# Designing a minibinder for a Cannabis sativa protein

The target is the replication factor A C-terminal domain-containing protein from Cannabis sativa.

Target sequence: MTALQPTEIAKFWIQGKVVIKNLSQSFYYMSCPGCNKGAQKNYNERFLCLCGYESTATPRARIYGQINDDTGSVSVIMFGHEAEQVLGCYATKIIEYSEEEKNKHIENVINELTTKYWILQIYADQEKMKTQRYKNFNVYSIEEAKQEEVPNSSS

Starting minibinder: QDRELSELRDAMNRYFGAGARIIFSIKEYRRINDEAQAMLEAGESLESVKRFMLAEIEEVERRAAQ

Folding the sequences together gives this model.
Amino acid sequence: MTALQPTEIAKFWIQGKVVIKNLSQSFYYMSCPGCNKGAQKNYNERFLCLCGYESTATPRARIYGQINDDTGSVSVIMFGHEAEQVLGCYATKIIEYSEEEKNKHIENVINELTTKYWILQIYADQEKMKTQRYKNFNVYSIEEAKQEEVPNSSS
Amino acid sequence: QDRELSELRDAMNRYFGAGARIIFSIKEYRRINDEAQAMLEAGESLESVKRFMLAEIEEVERRAAQ
Repeated sequence: MTALQPTEIAKFWIQGKVVIKNLSQSFYYMSCPGCNKGAQKNYNERFLCLCGYESTATPRARIYGQINDDTGSVSVIMFGHEAEQVLGCYATKIIEYSEEEKNKHIENVINELTTKYWILQIYADQEKMKTQRYKNFNVYSIEEAKQEEVPNSSS
Repeated sequence: QDRELSELRDAMNRYFGAGARIIFSIKEYRRINDEAQAMLEAGESLESVKRFMLAEIEEVERRAAQ
């Protein structure tokens, strides 16, 4: 699920390697589990979101990163399930880590990323396109590219 | 006009659906995105931008089918 409103936004397929340059990011934010908006609440703190959902604030994974191929680089932001695929763990696990444990985990993730190739759909928020500032493209979907080529032979 | 918007929407959905995985290089994606941004800043409609992007996707698909 993306954070986008149901609008017709062009999503483009790209492929490449995921690179994480900012190692000091938290890799999550506290969110409303009903609508995924950010919540200024502590872990497990109950609140009533403006969307009407009443629950506890829940960590939701978030990665600021880059995708590189042999023609260039693009900055991206990914959330939730897509971010967790890259992290190799849930956001709830990240928030439980000490800073040392988080740094070690992220170091392992970065080492593994050097051998992985990904296929993604990305898009740009149209309202932000008018700002002329550097922007992070949103990841709609991500999957690791398979190393094997085992086409199903059709007869 | 409402029919034209619906037809454009249907065409774009066909290209962005699971059945049409046309891979763009990052260089090409950035070029397309920059042009779309320039069109919006010049006051062109969202419809014009969507048609431009669809045309770029169709061109890449056409080259891939050769």

All structures and binding effects here are computed predictions, untested by experiment.

1. What does Leu40Arg do in the binder's second helix, where leucine rests against target Met129? The replacement is predicted to strengthen binding, and this variant becomes the current lead. Arginine keeps that contact, reaches target Lys130 and hydrogen-bonds to the backbone of target Gln126. The gain may come from that polar reach or from removing a poorly suited leucine.

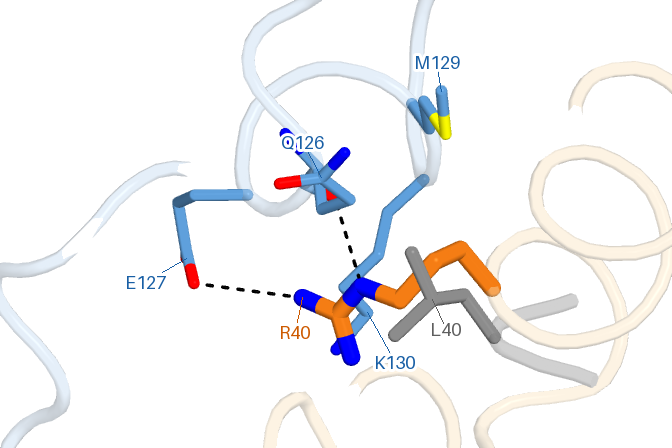
Leu40Arg, with the old side chain gray, the new one orange, and target Gln126, Glu127, Met129 and Lys130 blue. Throughout, dashed lines are the polar contacts of just the one model drawn; a bond that most other predictions lack is treated as absent in the text.

2. How does Tyr15Leu fare in the binder's first helix, where tyrosine touches target Lys11 and hydrogen-bonds to the target backbone at Lys11 and Phe12? Predicted binding is about the same, so the current lead stays. Leucine makes no lasting target contact, suggesting that the tyrosine's interactions add little.

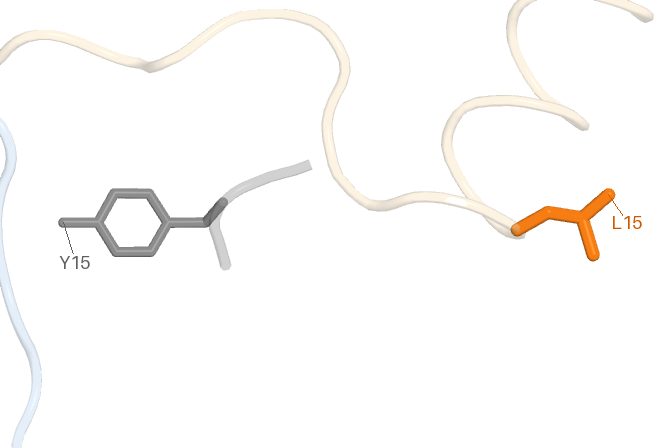
Tyr15Leu, with the old binder overlaid on the new pose.

3. What happens when Arg21Lys accompanies Arg40Ile? In the binder's loop, Arg21 touches target Trp13 and Ile119 and forms a salt bridge with Glu143, while binder Arg40 meets target Gln126, Met129 and Lys130. The pair is predicted to weaken binding and is dropped. Lysine preserves the loop contacts, but isoleucine cannot make the hydrogen bond to Gln126. Either replacement could be responsible.

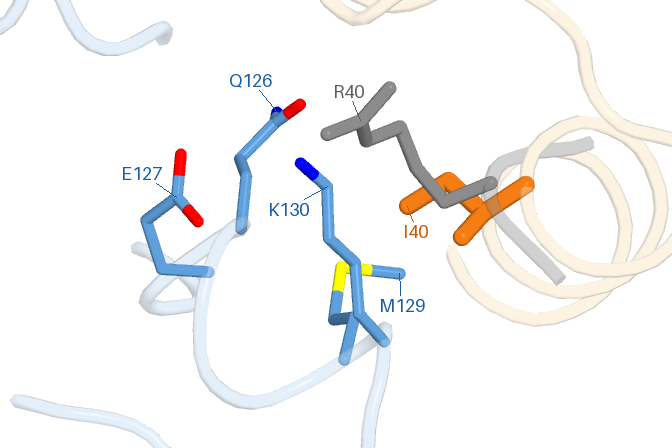
Arg40Ile beside target Gln126, Glu127, Met129 and Lys130.

4. What if Tyr15Leu is paired with Glu41Arg? Binder Tyr15 contacts target Lys11 and Phe12, and Glu41, in the second helix, forms a salt bridge with target Arg133. Binding is predicted to weaken, leaving the current lead in place. Leu15 disengages, Arg41 only grazes target Met129 and Gln132, and binder Gln37 loses its contacts with target Met129, Gln132 and Arg133. Since Tyr15Leu alone is neutral, the charge reversal is the likelier cause.

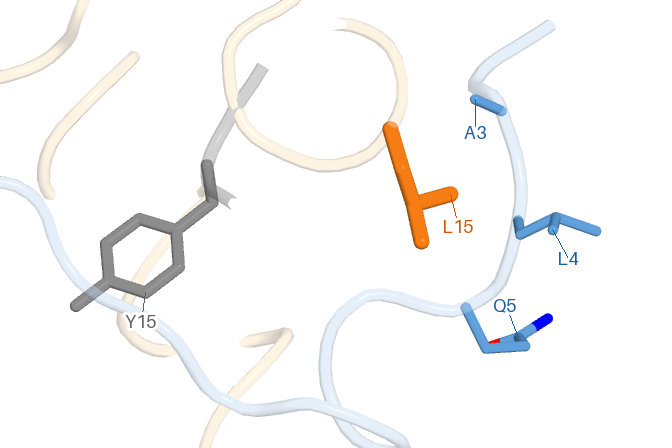
Tyr15Leu near target Ala3, Leu4 and Gln5, with the old binder overlaid on the new pose.

5. How do the charge-preserving Arg40Lys and Lys50Arg behave? Binder Arg40 meets target Gln126, Met129 and Lys130, while Lys50, in the third helix, brushes target Glu8. Together they are predicted to weaken binding greatly, and neither is kept. Arg50 still only brushes Glu8, Lys40 finds no stable partner, and binder Gln37 loses hydrogen bonds to the target backbone. Charge alone apparently does not make these side chains interchangeable.

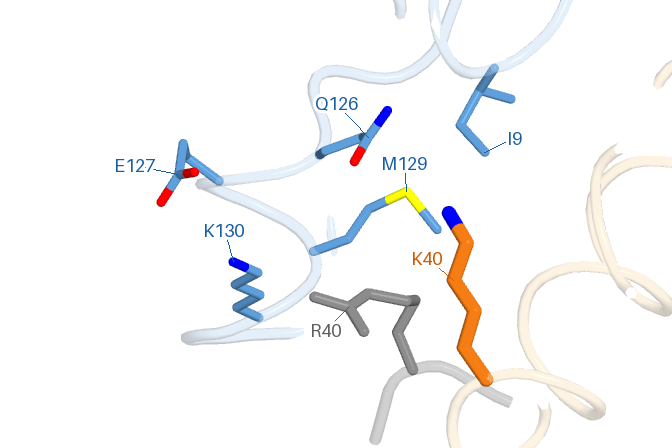
Arg40Lys with target Ile9, Gln126, Glu127, Met129 and Lys130.

6. What comes of Arg21Tyr with Leu46Thr? Binder Arg21 contacts target Trp13, Ile119 and Glu143, and Leu46, in the third helix, lies against target Gln126 and Glu127. This variant is predicted to weaken binding sharply and is set aside. Tyr21 retains Trp13 but loses the salt bridge, Thr46 has no steady contact, and binder Gln37 and Arg40 lose hydrogen bonds. Both lost charge and lost packing may contribute.

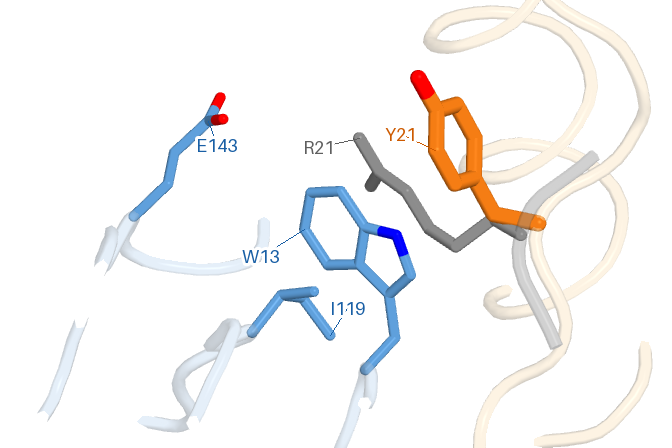
Arg21Tyr with target Trp13, Ile119 and Glu143.

7. Does Ser25Thr matter in the binder's loop, where serine sits against target Thr71? The prediction is essentially unchanged binding, so serine stays. Threonine touches the same residue, and its extra methyl group seems to add nothing useful.

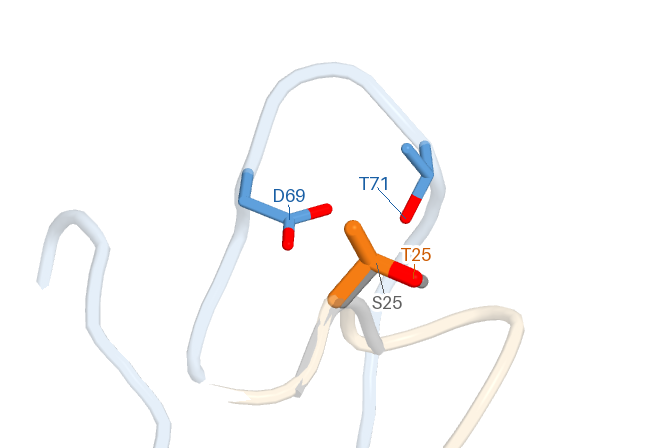
Ser25Thr beside target Asp69 and Thr71.

8. What about Phe24Tyr next door, where the binder's phenylalanine rests on target Phe12 and pairs backbone to backbone with target Trp13? Binding is predicted to hold steady, and the current lead is retained. Tyrosine keeps these interactions, probably because the ring and main chain are unchanged. Binder Gln37 gains a hydrogen bond to the backbone of target Tyr134, without evident benefit.

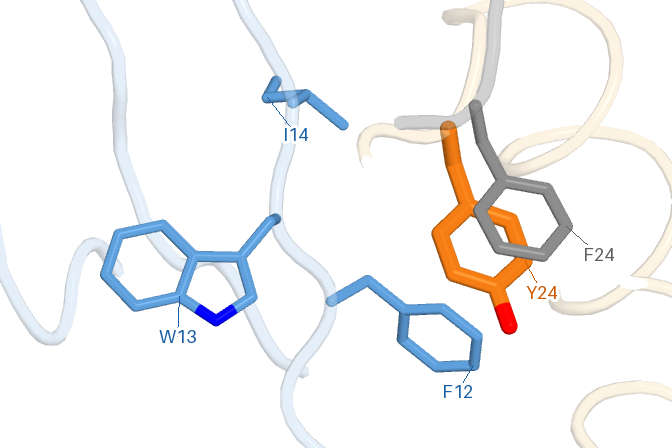
Phe24Tyr with target Phe12, Trp13 and Ile14.

9. How does the binder's loop respond to Ile22Val and Phe24Leu? Ile22 skims target Trp13, while Phe24 contacts target Phe12 and the Trp13 backbone. The pair is predicted to strengthen binding, and both replacements enter the current lead. The smaller side chains keep the same partners, so the contacts do not explain the gain or show which replacement supplies it.

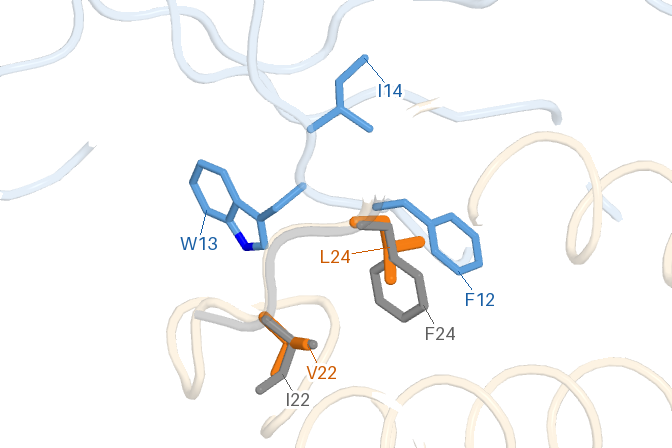
Phe24Leu and Ile22Val with target Phe12, Trp13 and Ile14.

10. What follows from Ile23Ala and Ser25Ile in the same loop? Binder Ile23 nestles among target Trp13, Ile14, Gln15 and Ile119, and Ser25 touches target Thr71. Binding is predicted to weaken greatly, and the variant is discarded. It cannot be placed reliably on the target, so its contacts are unknown. Alanine may remove a hydrophobic anchor, or isoleucine may crowd the target loop at Thr71.

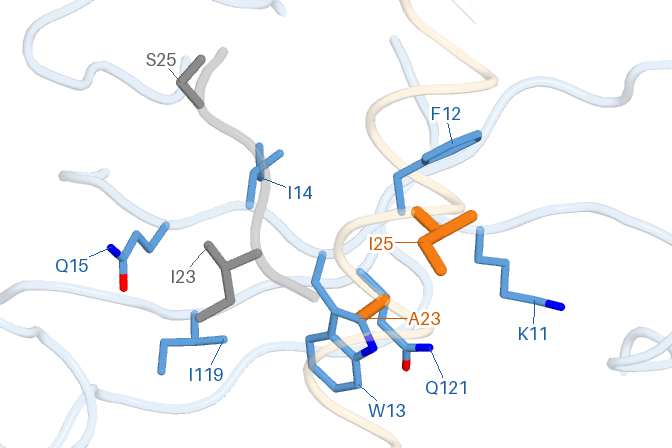
Ile23Ala and Ser25Ile overlaid on the earlier design's pose, near target Trp13, Ile14, Gln15 and Ile119.

11. Where do Leu24His and Arg40Glu take the design? Binder Leu24 meets target Phe12 and Trp13, while Arg40 touches target Met129 and Lys130 and bonds to the target backbone at Gln126 and Glu127. They are predicted to weaken binding severely and are not kept. No dependable bound arrangement emerges. Histidine may be too polar beside Phe12, and glutamate may sit poorly near backbone carbonyls.

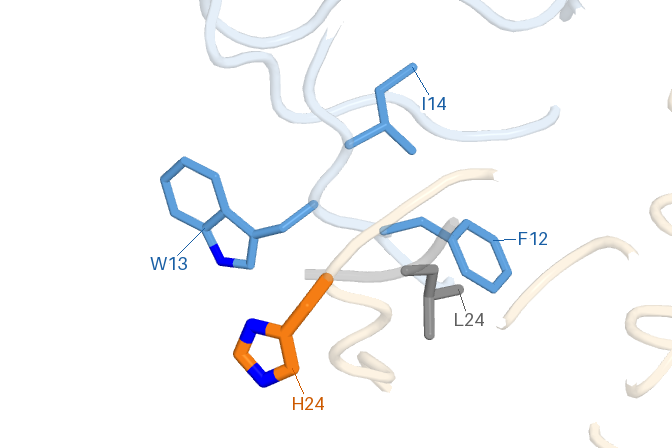
Leu24His with target Phe12, Trp13 and Ile14.

12. What is the effect of Arg30Gln and Ala36Asp in the binder's second helix? Arg30 hydrogen-bonds to the backbone of target Ser73, and Ala36 touches target Met129. Much weaker binding is predicted, so the current lead stands. Gln30 keeps its bond, but Asp36 only grazes target Gln126, the binder shifts, and its Gln37 loses Met129. A charge beside that nonpolar methionine is a plausible cause, though it is not tested alone.

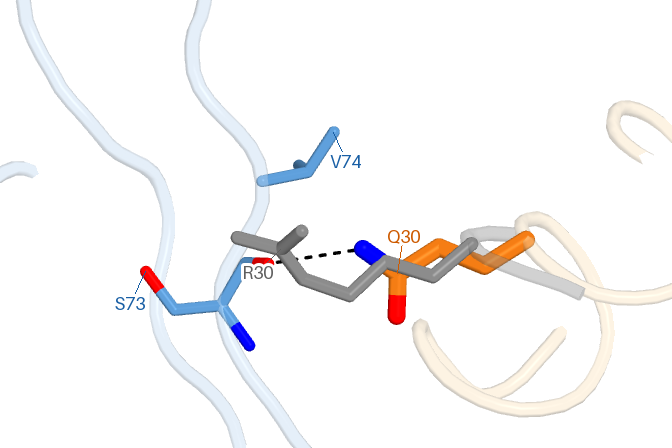
Arg30Gln beside target Ser73 and Val74.

13. How does Arg21Val fare, given that this binder arginine rests on target Trp13 and forms salt bridges with target Glu143 and Glu149? It is predicted to weaken binding greatly and is rejected. Valine still touches Trp13, but the salt bridges vanish and the binder shifts, losing contacts with target Ala10 and Glu127. A long, positive side chain here probably helps hold the binder in position.

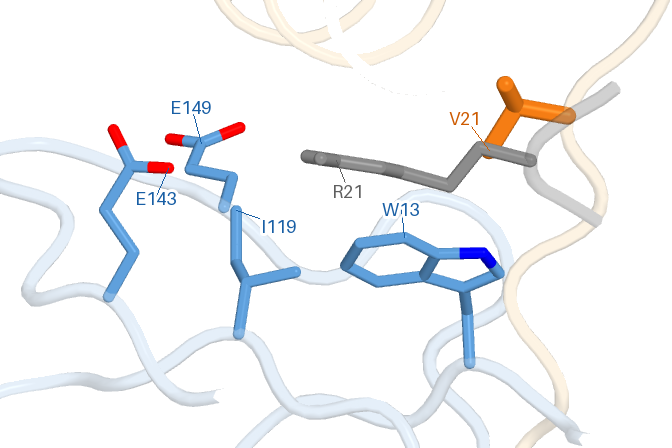
Arg21Val with target Trp13, Ile119, Glu143 and Glu149.

14. What does Arg40Ala do, when this binder arginine bonds to the target backbone at Gln126 and Glu127 and touches Met129 and Lys130? Predicted binding scarcely changes, and the current lead keeps arginine. Alanine retains only Met129, so the hydrogen bonds appear dispensable here. The earlier gain from Leu40Arg may owe something to removing leucine.

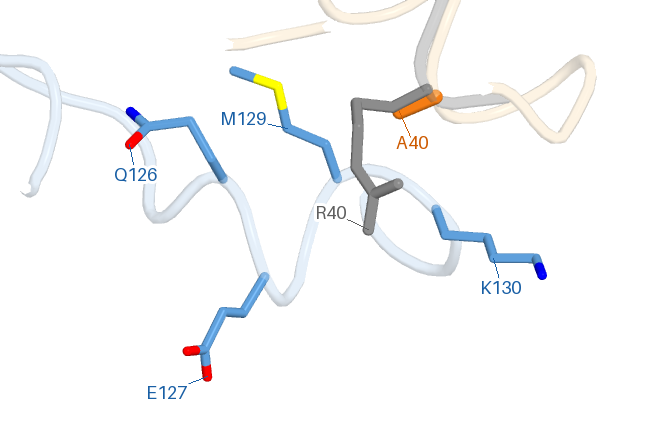
Arg40Ala beside target Gln126, Glu127, Met129 and Lys130.

15. What results from Tyr15Met with Glu41Val? Binder Tyr15 now only skims target Trp13, while Glu41 pairs with target Arg133. The combination is predicted to weaken binding sharply and is dropped. Met15 has no lasting contact, Val41 trades the salt bridge for contact with target Lys130, and binder Arg40 loses its backbone bonds and sits near that lysine's positive charge. As in variant 4, losing the glutamate is a likely factor.

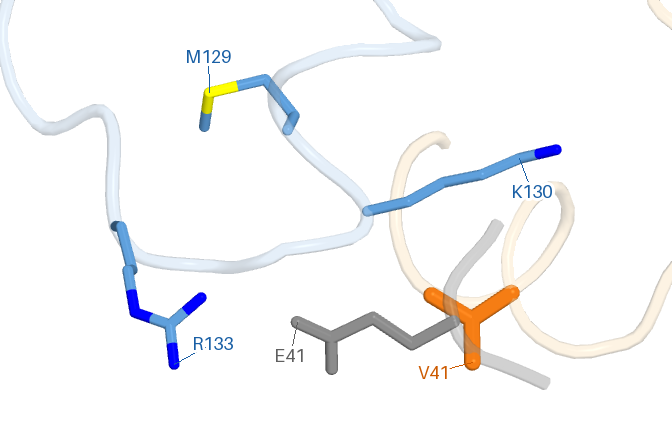
Glu41Val with target Met129, Lys130 and Arg133.

16. How do Tyr29Phe and Met53Gln play out? Tyr29, in the binder's second helix, lies against target Phe12, Ile122 and Phe137, and Met53, in the third, touches target Phe12 and Gln126. Binding is predicted to strengthen, and both replacements join the current lead. Phe29 keeps the same partners, while Gln53 keeps only Phe12. The first helix gains contacts with target Thr2, Ala3 and Leu4, as binder Gln37 and Arg40 lose some of theirs. Removing a hydroxyl may suit the hydrophobic patch, but neither replacement can be credited alone.

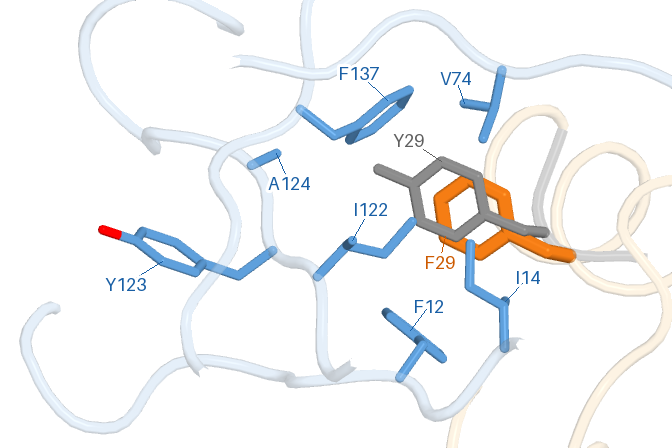
Tyr29Phe among target Phe12, Ile14, Val74, Ile122 and Phe137.

The best design overall is variant 16, which carries Ile22Val, Phe24Leu, Tyr29Phe, Leu40Arg and Met53Gln. It is predicted to bind far more strongly than the starting minibinder, and its interface is modeled with confidence.

Final sequence: QDRELSELRDAMNRYFGAGARVILSIKEFRRINDEAQAMREAGESLESVKRFQLAEIEEVERRAAQ

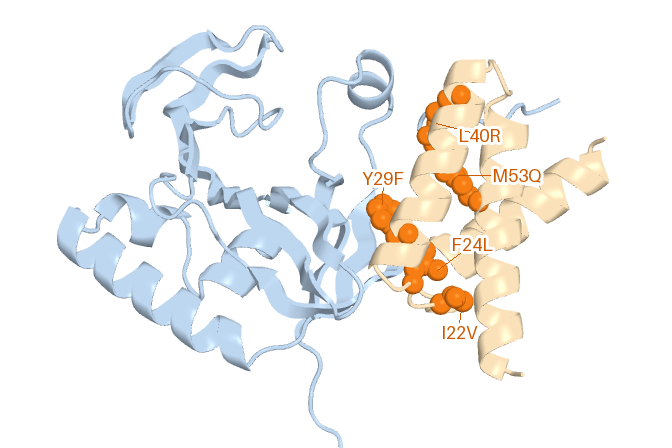
The final complex, with the target pale blue, the binder pale orange and the side chains that differ from the start as orange spheres.

For this target, the predictions favor hydrophobic side chains along the strand running from Phe12 to Gln15. Binder Ile23 covers target Ile14, Gln15 and Ile119, binder Leu24 meets Phe12 and pairs with the Trp13 backbone, and binder Phe29 sits among Phe12, Ile122 and Phe137. Binder Gln53 and Ile57 also border target Phe12. Beyond this core, binder Ile26 fits against the target turn from Ile67 to Val74, and the first helix lines the target's N-terminal segment, with binder Arg9 pairing with target Glu8.

The predictions also favor arginine at binder position 21, facing target Glu143. Less certainly, they favor glutamate at 41, although its salt bridge is absent from the final model. Binder position 40 accepts arginine or alanine, 15 tolerates leucine, and 25 takes serine or threonine.

The clearest thing to avoid is a short, uncharged side chain at binder position 21. Paired replacements also argue, more tentatively, against shrinking Ile23, putting polar residues at 24 or 46, and placing acidic ones at 36 or 40.